# Side-chain changes in a minibinder against an AhpD-family protein

The target was an alkylhydroperoxidase-like protein of the AhpD family.

Target sequence: MSRIPPVEPTITEGKVRELLAGVQQSLGATPNLYRVIARSPAALEGVLALTGALARGRLRPRLREQVALAVAEADGCDYCLSAHTALGRGLKLSDAELALARQADATDPRDAAALRFVARVLERRGRVEDAELAEVRRAGFDDGQIVELVANAALNVFTNYLNEVARTDIDFPVVRAGEAKAA

Starting binder sequence: DDDDEIERKYNLIMQVIEEAALYVRAKDALERGEDGASEEEVERRRRRYEEAAEASREAFREIFLNN

In silico complex, binder last:
Amino acid sequence: MSRIPPVEPTITEGKVRELLAGVQQSLGATPNLYRVIARSPAALEGVLALTGALARGRLRPRLREQVALAVAEADGCDYCLSAHTALGRGLKLSDAELALARQADATDPRDAAALRFVARVLERRGRVEDAELAEVRRAGFDDGQIVELVANAALNVFTNYLNEVARTDIDFPVVRAGEAKAA
Amino acid sequence: DDDDEIERKYNLIMQVIEEAALYVRAKDALERGEDGASEEEVERRRRRYEEAAEASREAFREIFLNN
């Protein structure tokens, strides 16, 4: 049961109603996460703008979802694992690729290097060593892409933390942190 | 290839939420009388959002509802 009551899209008005309509248009549904965020119109507007702006960036959506899965596993966020597993399946990530991403790994060595970098950013709270930064650069990520990796990680930390604070009801097929994906 | 096309459509889906936020912000600015706000800018944002929403609906069907 959510500890922060989600906004009801059918009775909300004004700016929040319009922003949630945008989510509905984008995702074909209004996930509970956004209904919880909507308790703050400012947070809702900001998170939607950032999410969409990063989709215009230079990281492939496959890698962005792999980052989301790695962050969700590290944070122990079942809501987030559940949501991003569903999104990753839409991108045709296999069960094996989804499982690797949760462990900050990938079959593509370039993607694996990015996910290791993200894992270290989370572990060290951004204070990565010079060698760790050099590793992701050697894999081919330039400064802008590194900024986007950090931005995507932070965006997911925000949504993860909020889902845990609110105990947001999971409205996707359930995947639980620390457990192998059930078939 | 198919993966590249899927990824482009996924990005279209995610981009519409930014366009929605920008449209709402433009309307807010006009309502508050902010310097530089205009009905022309609100209309421009409305058209961009509607175009993105149309592209997103088709992309969503192809990625999540149809195979």
């Amino acid at each position: 049961m959510s500890r922060i009551p989600p906004v009801e899209p059918t009775i909300t008005e004004g700016k929040v109603r319009e922003l949630l309509a945008g989510v509905q248009q984008s995702l074909g549904a209004t996930p509970n996460l956004y209904r919880v965020i909507a308790r703050s119109p400012a947070a809702l507007e900001g998170v939607l703008a950032l999410t969409g702006a990063l989709a215009r960036g230079r990281l492939r959506p496959r890698l962005r979802e792999q980052v989301a899965l790695a962050v969700a596993e590290a944070d122990g966020c079942d809501y987030c694992l559940s949501a991003h597993t569903a999104l990753g399946r839409g991108l045709k990530l296999s069960d094996a690729e989804l499982a690797l991403a949760r462990q900050a790994d990938a079959t593509d060595p370039r993607d694996a290097a990015a996910l290791r970098f993200v894992a270290r950013v989370l572990e060290r709270r951004g204070r990565v060593e010079d060698a760790e930064l050099a590793e992701v650069r050697r894999a081919g990520f330039d400064d802008g892409q590194i900024v986007e990796l950090v931005a995507n990680a932070a965006l997911n930390v925000f949504t993860n933390y909020l889902n845990e604070v609110a105990r947001t009801d999971i409205d996707f097929p359930v995947v639980r942190a620390g457990e192998a994906k059930a078939a | 290839d198919d993966d590249d096309e899927i990824e482009r459509k996924y990005n279209l889906i995610m981009q519409v939420i930014e366009e929605a936020a920008l449209y709402v912000r433009a309307k807010d600015a006009l309502e508050r009388g902010e310097d530089g706000a205009s009905e022309e800018e609100v209309e421009r944002r409305r058209r961009r959002y509607e175009e993105a929403a149309e592209a997103s609906r088709e992309a969503f069907r192809e990625i999540f509802l149809n195979n």

All structures were computed models of the binder with its target, and all binding outcomes were predicted from them rather than measured.

## Ser56→His/Arg57→Tyr

Ser56→His/Arg57→Tyr ranked far worse than the starting design. In the binder's second helix, Ser56 had grazed target Gln25 and Ser26, and Arg57 had grazed Gln25. Neither replacement ring kept a stable contact. In the first helix, binder Met14 also lost target Leu27, and binder Gln15 lost target Ala55, suggesting that the disturbance spread beyond the changed sites. The starting sequence remained the working design.

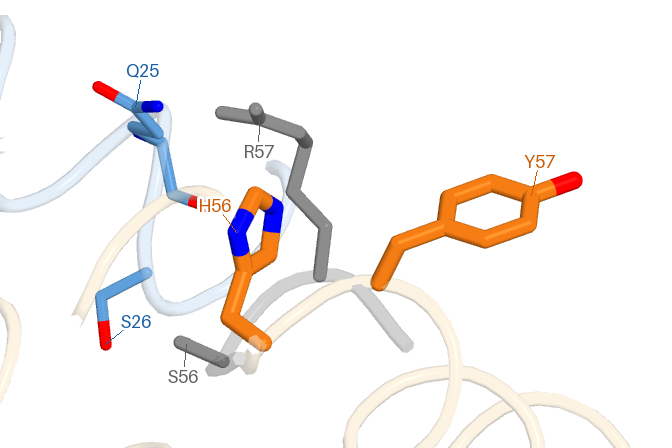
Ser56→His/Arg57→Tyr beside target Gln25 and Ser26, with old side chains in gray, new ones in orange and target residues in blue. In every panel, a dashed line is a polar contact in that particular model; the text goes by what most predictions agree on, which may be fewer bonds.

## Glu7→His/Tyr10→Phe/Glu18→Asn

With Glu7→His/Tyr10→Phe/Glu18→Asn, the binder was far less likely to bind, by the model. These first-helix positions had supplied salt bridges from Glu7 to target Arg60 and from Glu18 to target Arg56, plus a hydrogen bond from Tyr10 to target Glu65. The variant could not be placed reliably and was dropped. Removing those polar groups together may have been responsible.

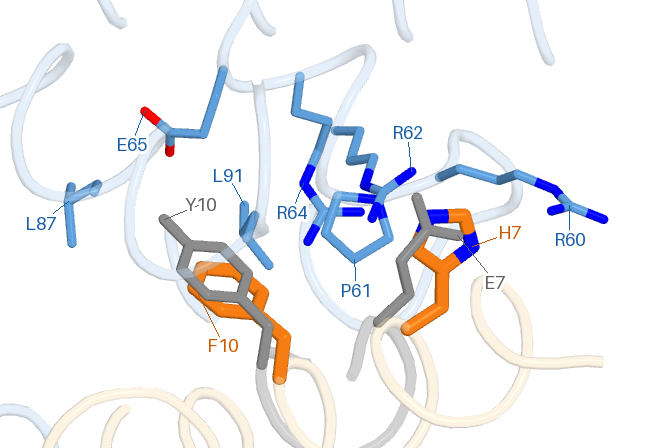
Tyr10→Phe and Glu7→His near target Arg60, Pro61, Glu65 and Leu91.

## Ala53→Leu/Ser56→Tyr

Ala53→Leu/Ser56→Tyr came out far behind in the prediction and was discarded. Binder Ala53 had rested against target Gln25, while binder Ser56 lightly touched target Gln25 and Ser26. The model gave no dependable arrangement for the new complex, so its contacts were unknown. This face of the second helix may have lacked room for both bulky residues.

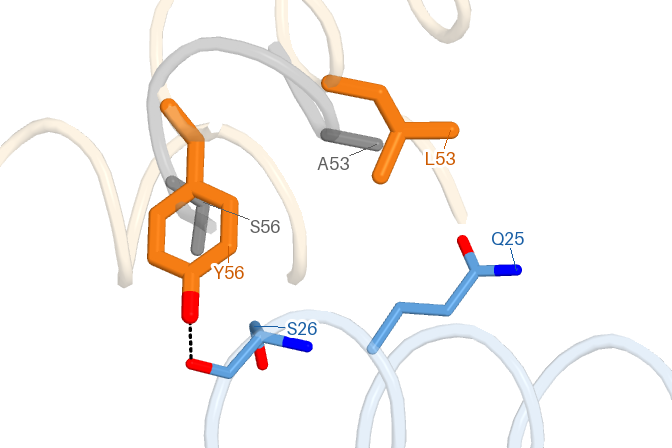
Ser56→Tyr and Ala53→Leu opposite target Gln25 and Ser26.

## Ile17→Phe/Glu18→Tyr

The modelled interface improved with Ile17→Phe/Glu18→Tyr. Midway along the first helix, Ile17 had contacted target Leu48 and Thr51. Phenylalanine kept both and also reached target Val23, Ser26, Leu27 and Tyr34. Binder Tyr18 gave up the salt bridge to target Arg56 but lay against that residue, still covering target Gly52 and Ala53.

Nearby, binder Met14 shifted from target Leu27 to Ala55, with which binder Gln15 lost contact. Fuller coverage of a largely nonpolar surface plausibly explained the gain, although neither change was tested alone. This became the working design.

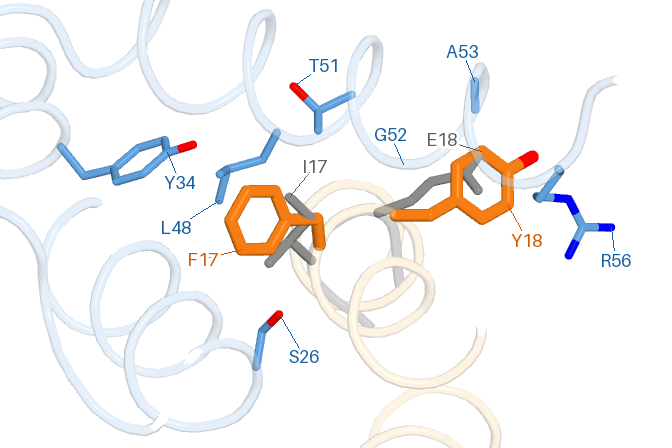
Ile17→Phe/Glu18→Tyr among target Ser26, Tyr34, Leu48, Thr51, Gly52, Ala53 and Arg56.

## Tyr10→Phe/Phe17→Val/Ser56→Gln

Tyr10→Phe/Phe17→Val/Ser56→Gln ranked about level with the working design. Binder Phe10 kept the tyrosine's packing without its hydrogen bond to target Glu65, and the smaller Val17 reached only target Val23 and Leu48. Binder Gln56, however, formed hydrogen bonds to target Gln25 and the Ser26 backbone. Gains and losses may have cancelled, and the changes were not kept.

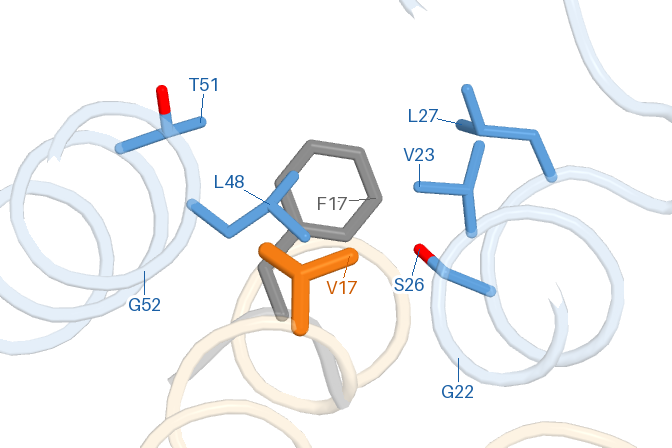
Phe17→Val with target Val23, Ser26, Leu27, Leu48 and Thr51.

## Met14→Phe/Gln15→Glu/Ala21→Val

Met14→Phe/Gln15→Glu/Ala21→Val came out ahead in the prediction. All three changes lay in the first helix. Whereas Met14 had touched target Ala55, Phe14 spanned target Leu27, Thr51 and Leu87. Binder Glu15 replaced a hydrogen bond to target Arg56 with a salt bridge, and binder Glu19 also paired with that arginine. Binder Val21 added target Glu45 and Leu48 to the alanine's contact with Ala49.

Broader hydrophobic packing and complementary charge could both have contributed, but their shares could not be separated. All three changes entered the working design.

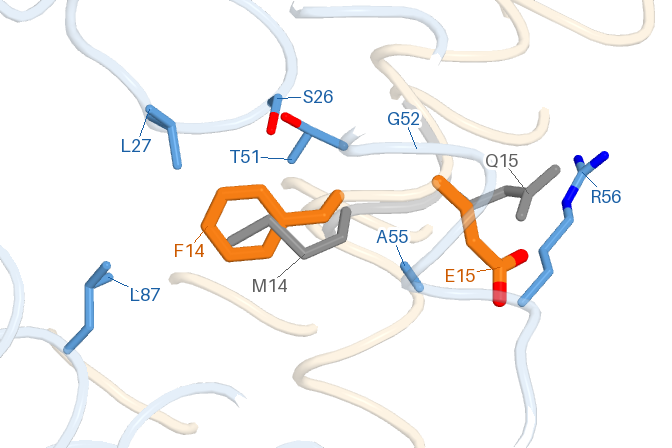
Met14→Phe and Gln15→Glu facing target Leu27, Thr51, Ala55, Arg56 and Leu87.

## Asp28→Glu/Arg57→Gln

The prediction hardly moved with Asp28→Glu/Arg57→Gln. Binder Asp28 had only brushed target Lys15, and the longer glutamate sat near the similarly charged target Glu45. Binder Gln57 preserved the arginine's hydrogen bond to target Gln25. Neither change added a favorable contact, and neither was retained.

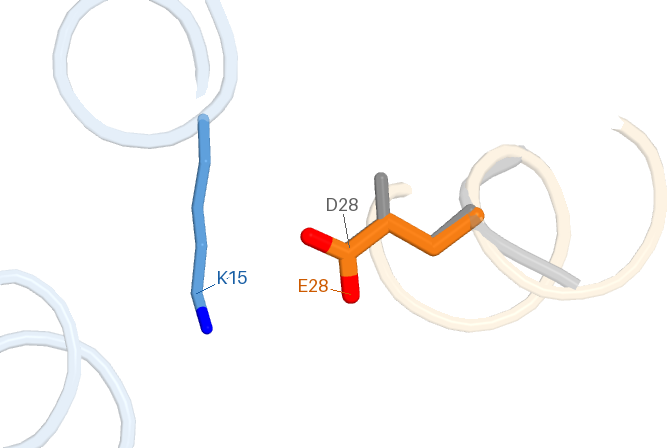
Asp28→Glu beside target Lys15.

## Asp3→Leu/Arg57→Gln

Asp3→Leu/Arg57→Gln left the binder about as likely to bind, by the model. Near the binder's N-terminus, Asp3 had no persistent partner, whereas leucine leaned on target Arg62. Binder Gln57 this time only skimmed target Gln25, to which the arginine had hydrogen-bonded. These apparently minor exchanges were not carried forward.

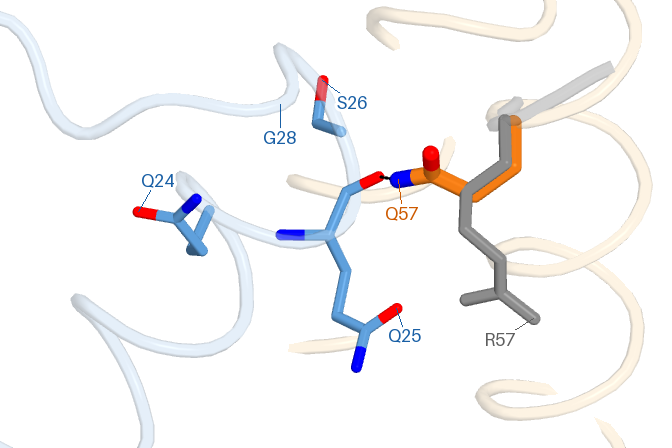
Arg57→Gln near target Gln24, Gln25, Ser26 and Gly28.

## Ile6→Phe/Val24→Arg/Phe64→Trp

The modelled interface deteriorated with Ile6→Phe/Val24→Arg/Phe64→Trp. Binder Phe6 met target Leu91 and Lys92, as isoleucine had. Binder Arg24 kept the valine's contacts with target Lys15 and Leu19 and formed a salt bridge to target Glu18. Binder Trp64 stayed on target Leu87 and Gly90 and added a hydrogen bond to the Ala86 backbone. These contacts did not explain the decline, and the design was set aside.

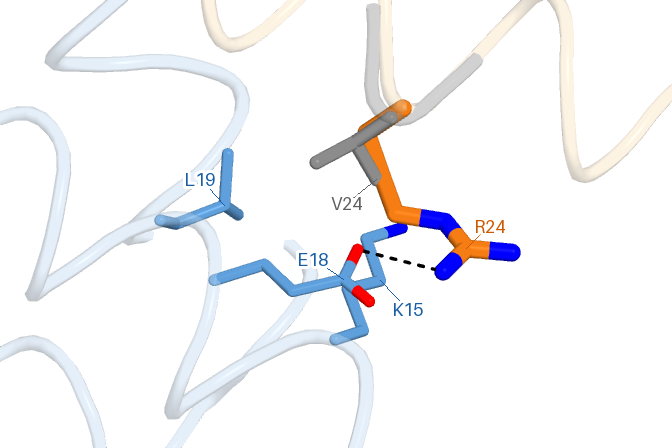
Val24→Arg with target Lys15, Glu18 and Leu19.

## Asp3→Leu/Glu54→Arg

Asp3→Leu/Glu54→Arg roughly tied with the working design and was not adopted. Binder Leu3 again gained a contact with target Arg62, again without evident benefit. Position 54 in the second helix had no lasting target contact with either charge, which probably made the reversal tolerable. Elsewhere, binder Val24 lost touch with target Glu18.

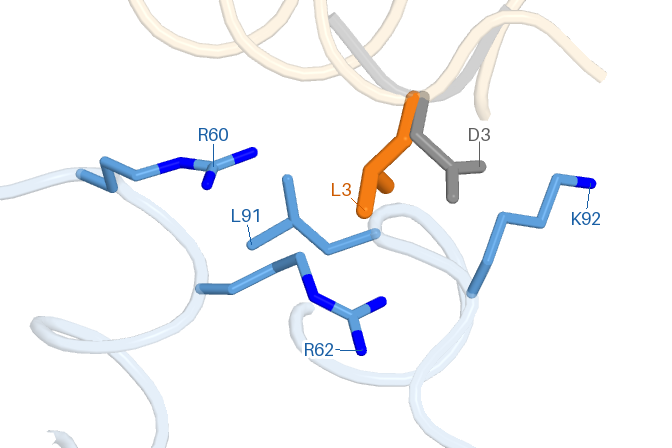
Asp3→Leu near target Arg60, Arg62, Leu91 and Lys92.

## Phe17→Tyr/Tyr49→Phe/Phe64→Tyr

The ranking was essentially unchanged by Phe17→Tyr/Tyr49→Phe/Phe64→Tyr. Each change added or removed a hydroxyl while preserving the ring and its packing. Binder Tyr17 gained a hydrogen bond to target Tyr34, binder Tyr64 gained one to the target Leu87 backbone, and binder Phe49 remained on target Gly22. Binder Ser56 lost its bond to the target Ser26 backbone. The new bonds may only have offset that loss and the cost of taking hydroxyls out of water. The working design stood.

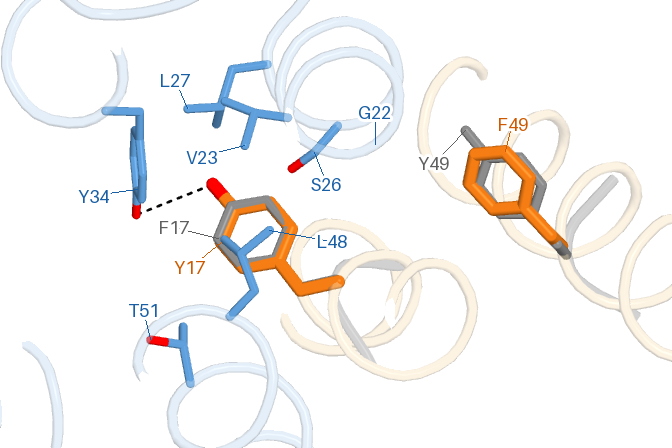
Phe17→Tyr and Tyr49→Phe among target Gly22, Val23, Tyr34, Leu48 and Thr51.

## Tyr10→Glu/Glu15→Ile/Phe60→Ile

Tyr10→Glu/Glu15→Ile/Phe60→Ile ranked far worse and was rejected. Binder Tyr10 had nestled among target Pro61, Glu65, Leu87 and Leu91. Glutamate lost the Leu87 contact and put a negative charge beside Glu65, formerly a hydrogen-bond partner. Binder Ile15 scarcely reached target Ala55 and Arg56, and the salt bridges to Arg56 from binder positions 15 and 19 both disappeared. Binder Ile60 still touched target Leu27. Charge repulsion, reduced packing and lost ion pairs were all plausible causes.

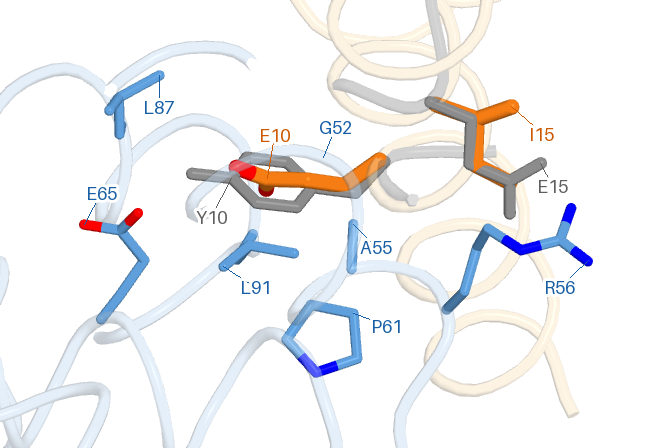
Tyr10→Glu and Glu15→Ile with target Arg56, Pro61, Glu65, Leu87 and Leu91.

## Asn11→His/Glu19→Asp

Asn11→His/Glu19→Asp made binding less likely, by the model. Binder Asn11 had sat against target Pro61 and hydrogen-bonded to target Arg64, whereas histidine did neither and merely grazed target Ala55. Binder Asp19 kept the salt bridge to target Arg56, but binder Glu15 lost its own. The compact asparagine amide may have suited this site better than a ring. Neither change was kept.

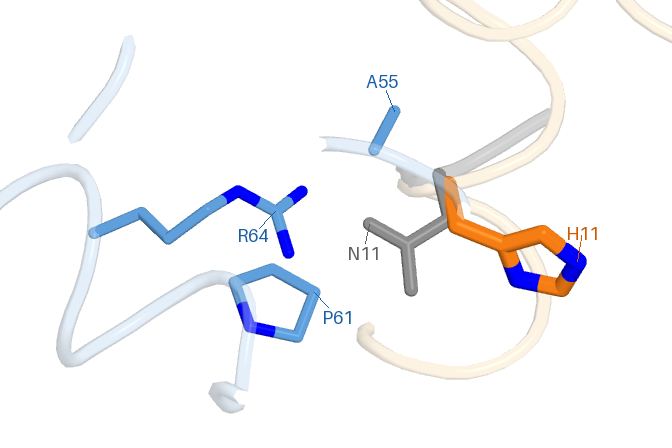
Asn11→His near target Ala55, Pro61 and Arg64.

## Asp3→Glu/Arg57→Gln/Ile63→Leu

Asp3→Glu/Arg57→Gln/Ile63→Leu came out about even in the prediction. Unlike the shorter aspartate, binder Glu3 formed salt bridges with target Arg60 and Arg62. Binder Gln57 maintained the hydrogen bond to target Gln25, and position 63 traded packing on target Gly90 for a bond from its own backbone to target Lys92. The loss of the bridge between binder Glu15 and target Arg56 may have offset these additions. The working design was unchanged.

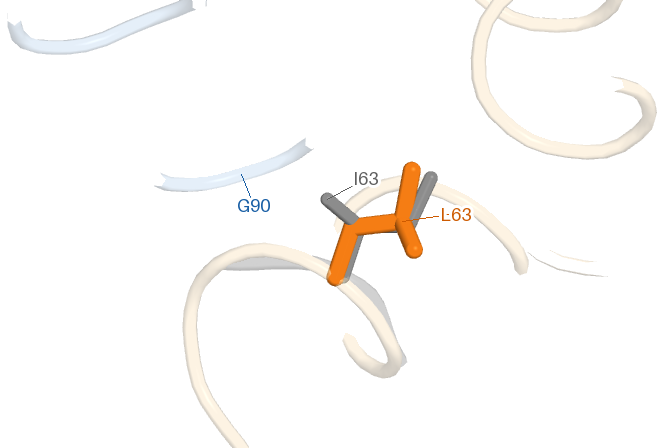
Ile63→Leu beside target Gly90.

## Asn11→Trp/Val16→Ser/Glu19→Asp

Asn11→Trp/Val16→Ser/Glu19→Asp fell behind in the prediction and was dropped. Binder Trp11 lay on target Ala55 and Arg56, abandoning the asparagine's partners, Pro61 and Arg64. Binder Ser16 hydrogen-bonded to target Ser26 where valine had packed, while the backbone of binder Ile13 lost its bond to that serine. Binder Asp19 still paired with target Arg56. Both designs lacking Asn11 thus ranked worse, but both also carried Glu19→Asp, leaving the cause unresolved.

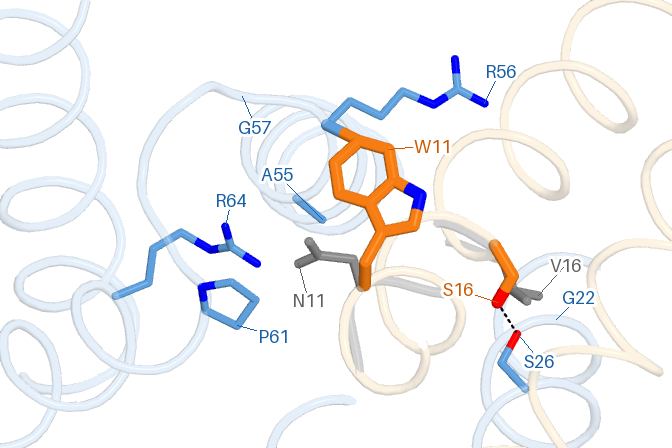
Asn11→Trp and Val16→Ser with target Ser26, Ala55, Arg56, Pro61 and Arg64.

## Glu7→Asp/Lys27→Ser

Glu7→Asp/Lys27→Ser made no clear difference to the ranking. Binder Asp7 retained the salt bridge to target Arg60 and the contact with Pro61, but no longer reached target Arg62. Binder Ser27 gave up the lysine's salt bridge to target Glu18. The lost interactions, at opposite ends of the interface, therefore appeared dispensable. The changes were not adopted.

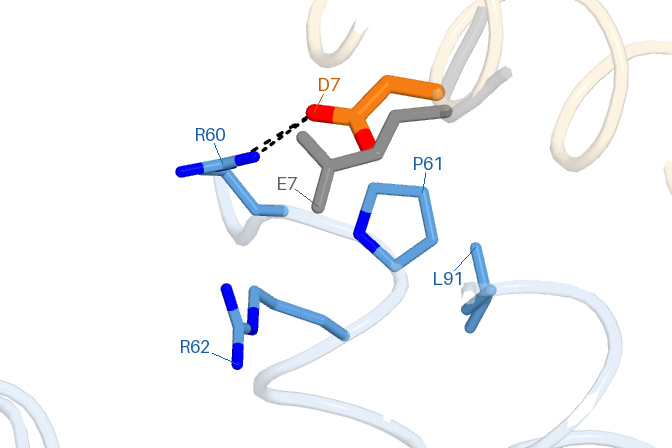
Glu7→Asp beside target Arg60, Pro61, Arg62 and Leu91.

## Glu7→Tyr/Phe64→Tyr

With Glu7→Tyr/Phe64→Tyr, the modelled interface held about level. Binder Tyr7 lost the salt bridge to target Arg60 and the bond to the Arg62 backbone, but still covered target Arg60, Pro61 and Arg62 and extended to Leu91. Binder Tyr64 again hydrogen-bonded to the target Leu87 backbone. These additions may have substituted for the ion pair. The working design was retained.

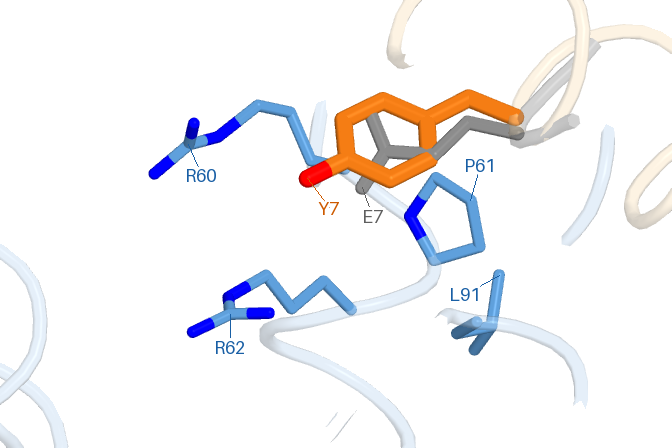
Glu7→Tyr beside target Arg60, Pro61, Arg62 and Leu91.

## Tyr10→His/Glu50→Asp/Arg57→Gln

Tyr10→His/Glu50→Asp/Arg57→Gln ranked worse and was not kept. Binder His10 preserved the tyrosine's partners, including the hydrogen bond to target Glu65, and position 50 had no stable contact before or after. Binder Gln57 only brushed target Gln25, and binder Val24 lost target Glu18. The contacts gave no clear explanation. Because Arg57→Gln had been tolerated in other designs, the smaller, more polar ring at position 10 was a possible cause.

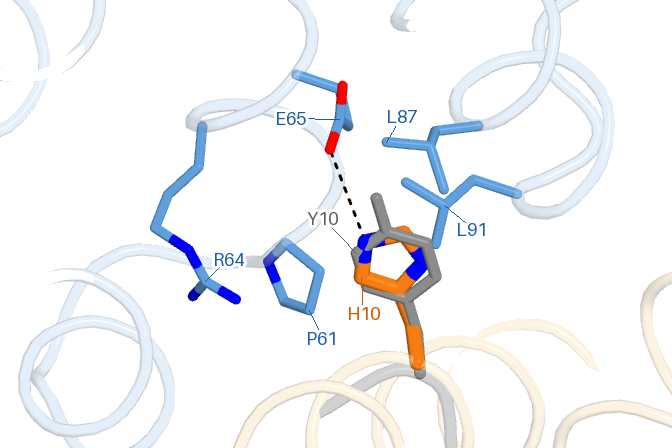
Tyr10→His among target Pro61, Arg64, Glu65, Leu87 and Leu91.

## The final design and what the predictions favored

The best design combined Ile17→Phe/Glu18→Tyr with Met14→Phe/Gln15→Glu/Ala21→Val. It ranked far better than the start, and its interface was predicted with confidence.

Final binder sequence: DDDDEIERKYNLIFEVFYEAVLYVRAKDALERGEDGASEEEVERRRRRYEEAAEASREAFREIFLNN

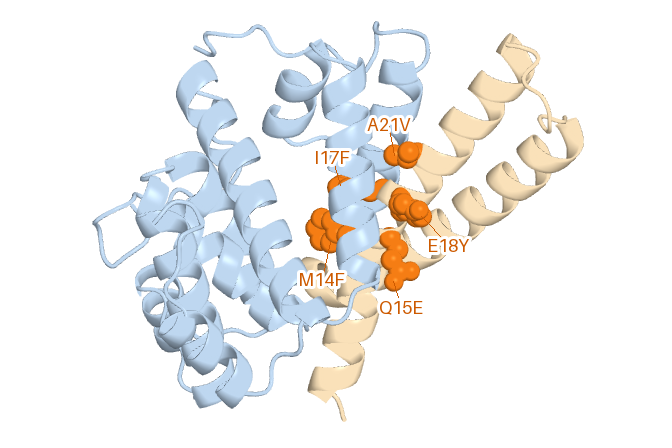
The whole final complex, with the target in pale blue, the binder in pale orange and side chains that differ from the start as orange spheres.

The predictions favored broad hydrophobic coverage from the middle of the binder's first helix. Phe14 lay over target Leu27, Thr51 and Leu87, Phe17 over target Val23, Tyr34 and Leu48, Tyr18 over target Gly52 and Ala53, and Val21 over target Leu48 and Ala49. Beside them, binder Glu15 and Glu19 complemented target Arg56. The gains came in groups, so no single residue was shown to be essential, and position 17 accepted tyrosine or valine alongside other changes.

The predictions also favored keeping binder Tyr10, or a similarly hydrophobic ring, against target Pro61, Leu87 and Leu91, and keeping binder Asn11 beside target Arg64 together with glutamate at position 19. Binder positions 3, 7, 27 and 54 were more permissive, and extra peripheral salt bridges or hydrogen bonds brought no clear advantage.

The features to avoid, each seen only in combination, were an acid facing target Glu65, the loss of both acidic partners of target Arg56, and rings at binder position 11. The same applied to rings at binder position 56, where serine and glutamine were both accommodated next to target Gln25 and Ser26.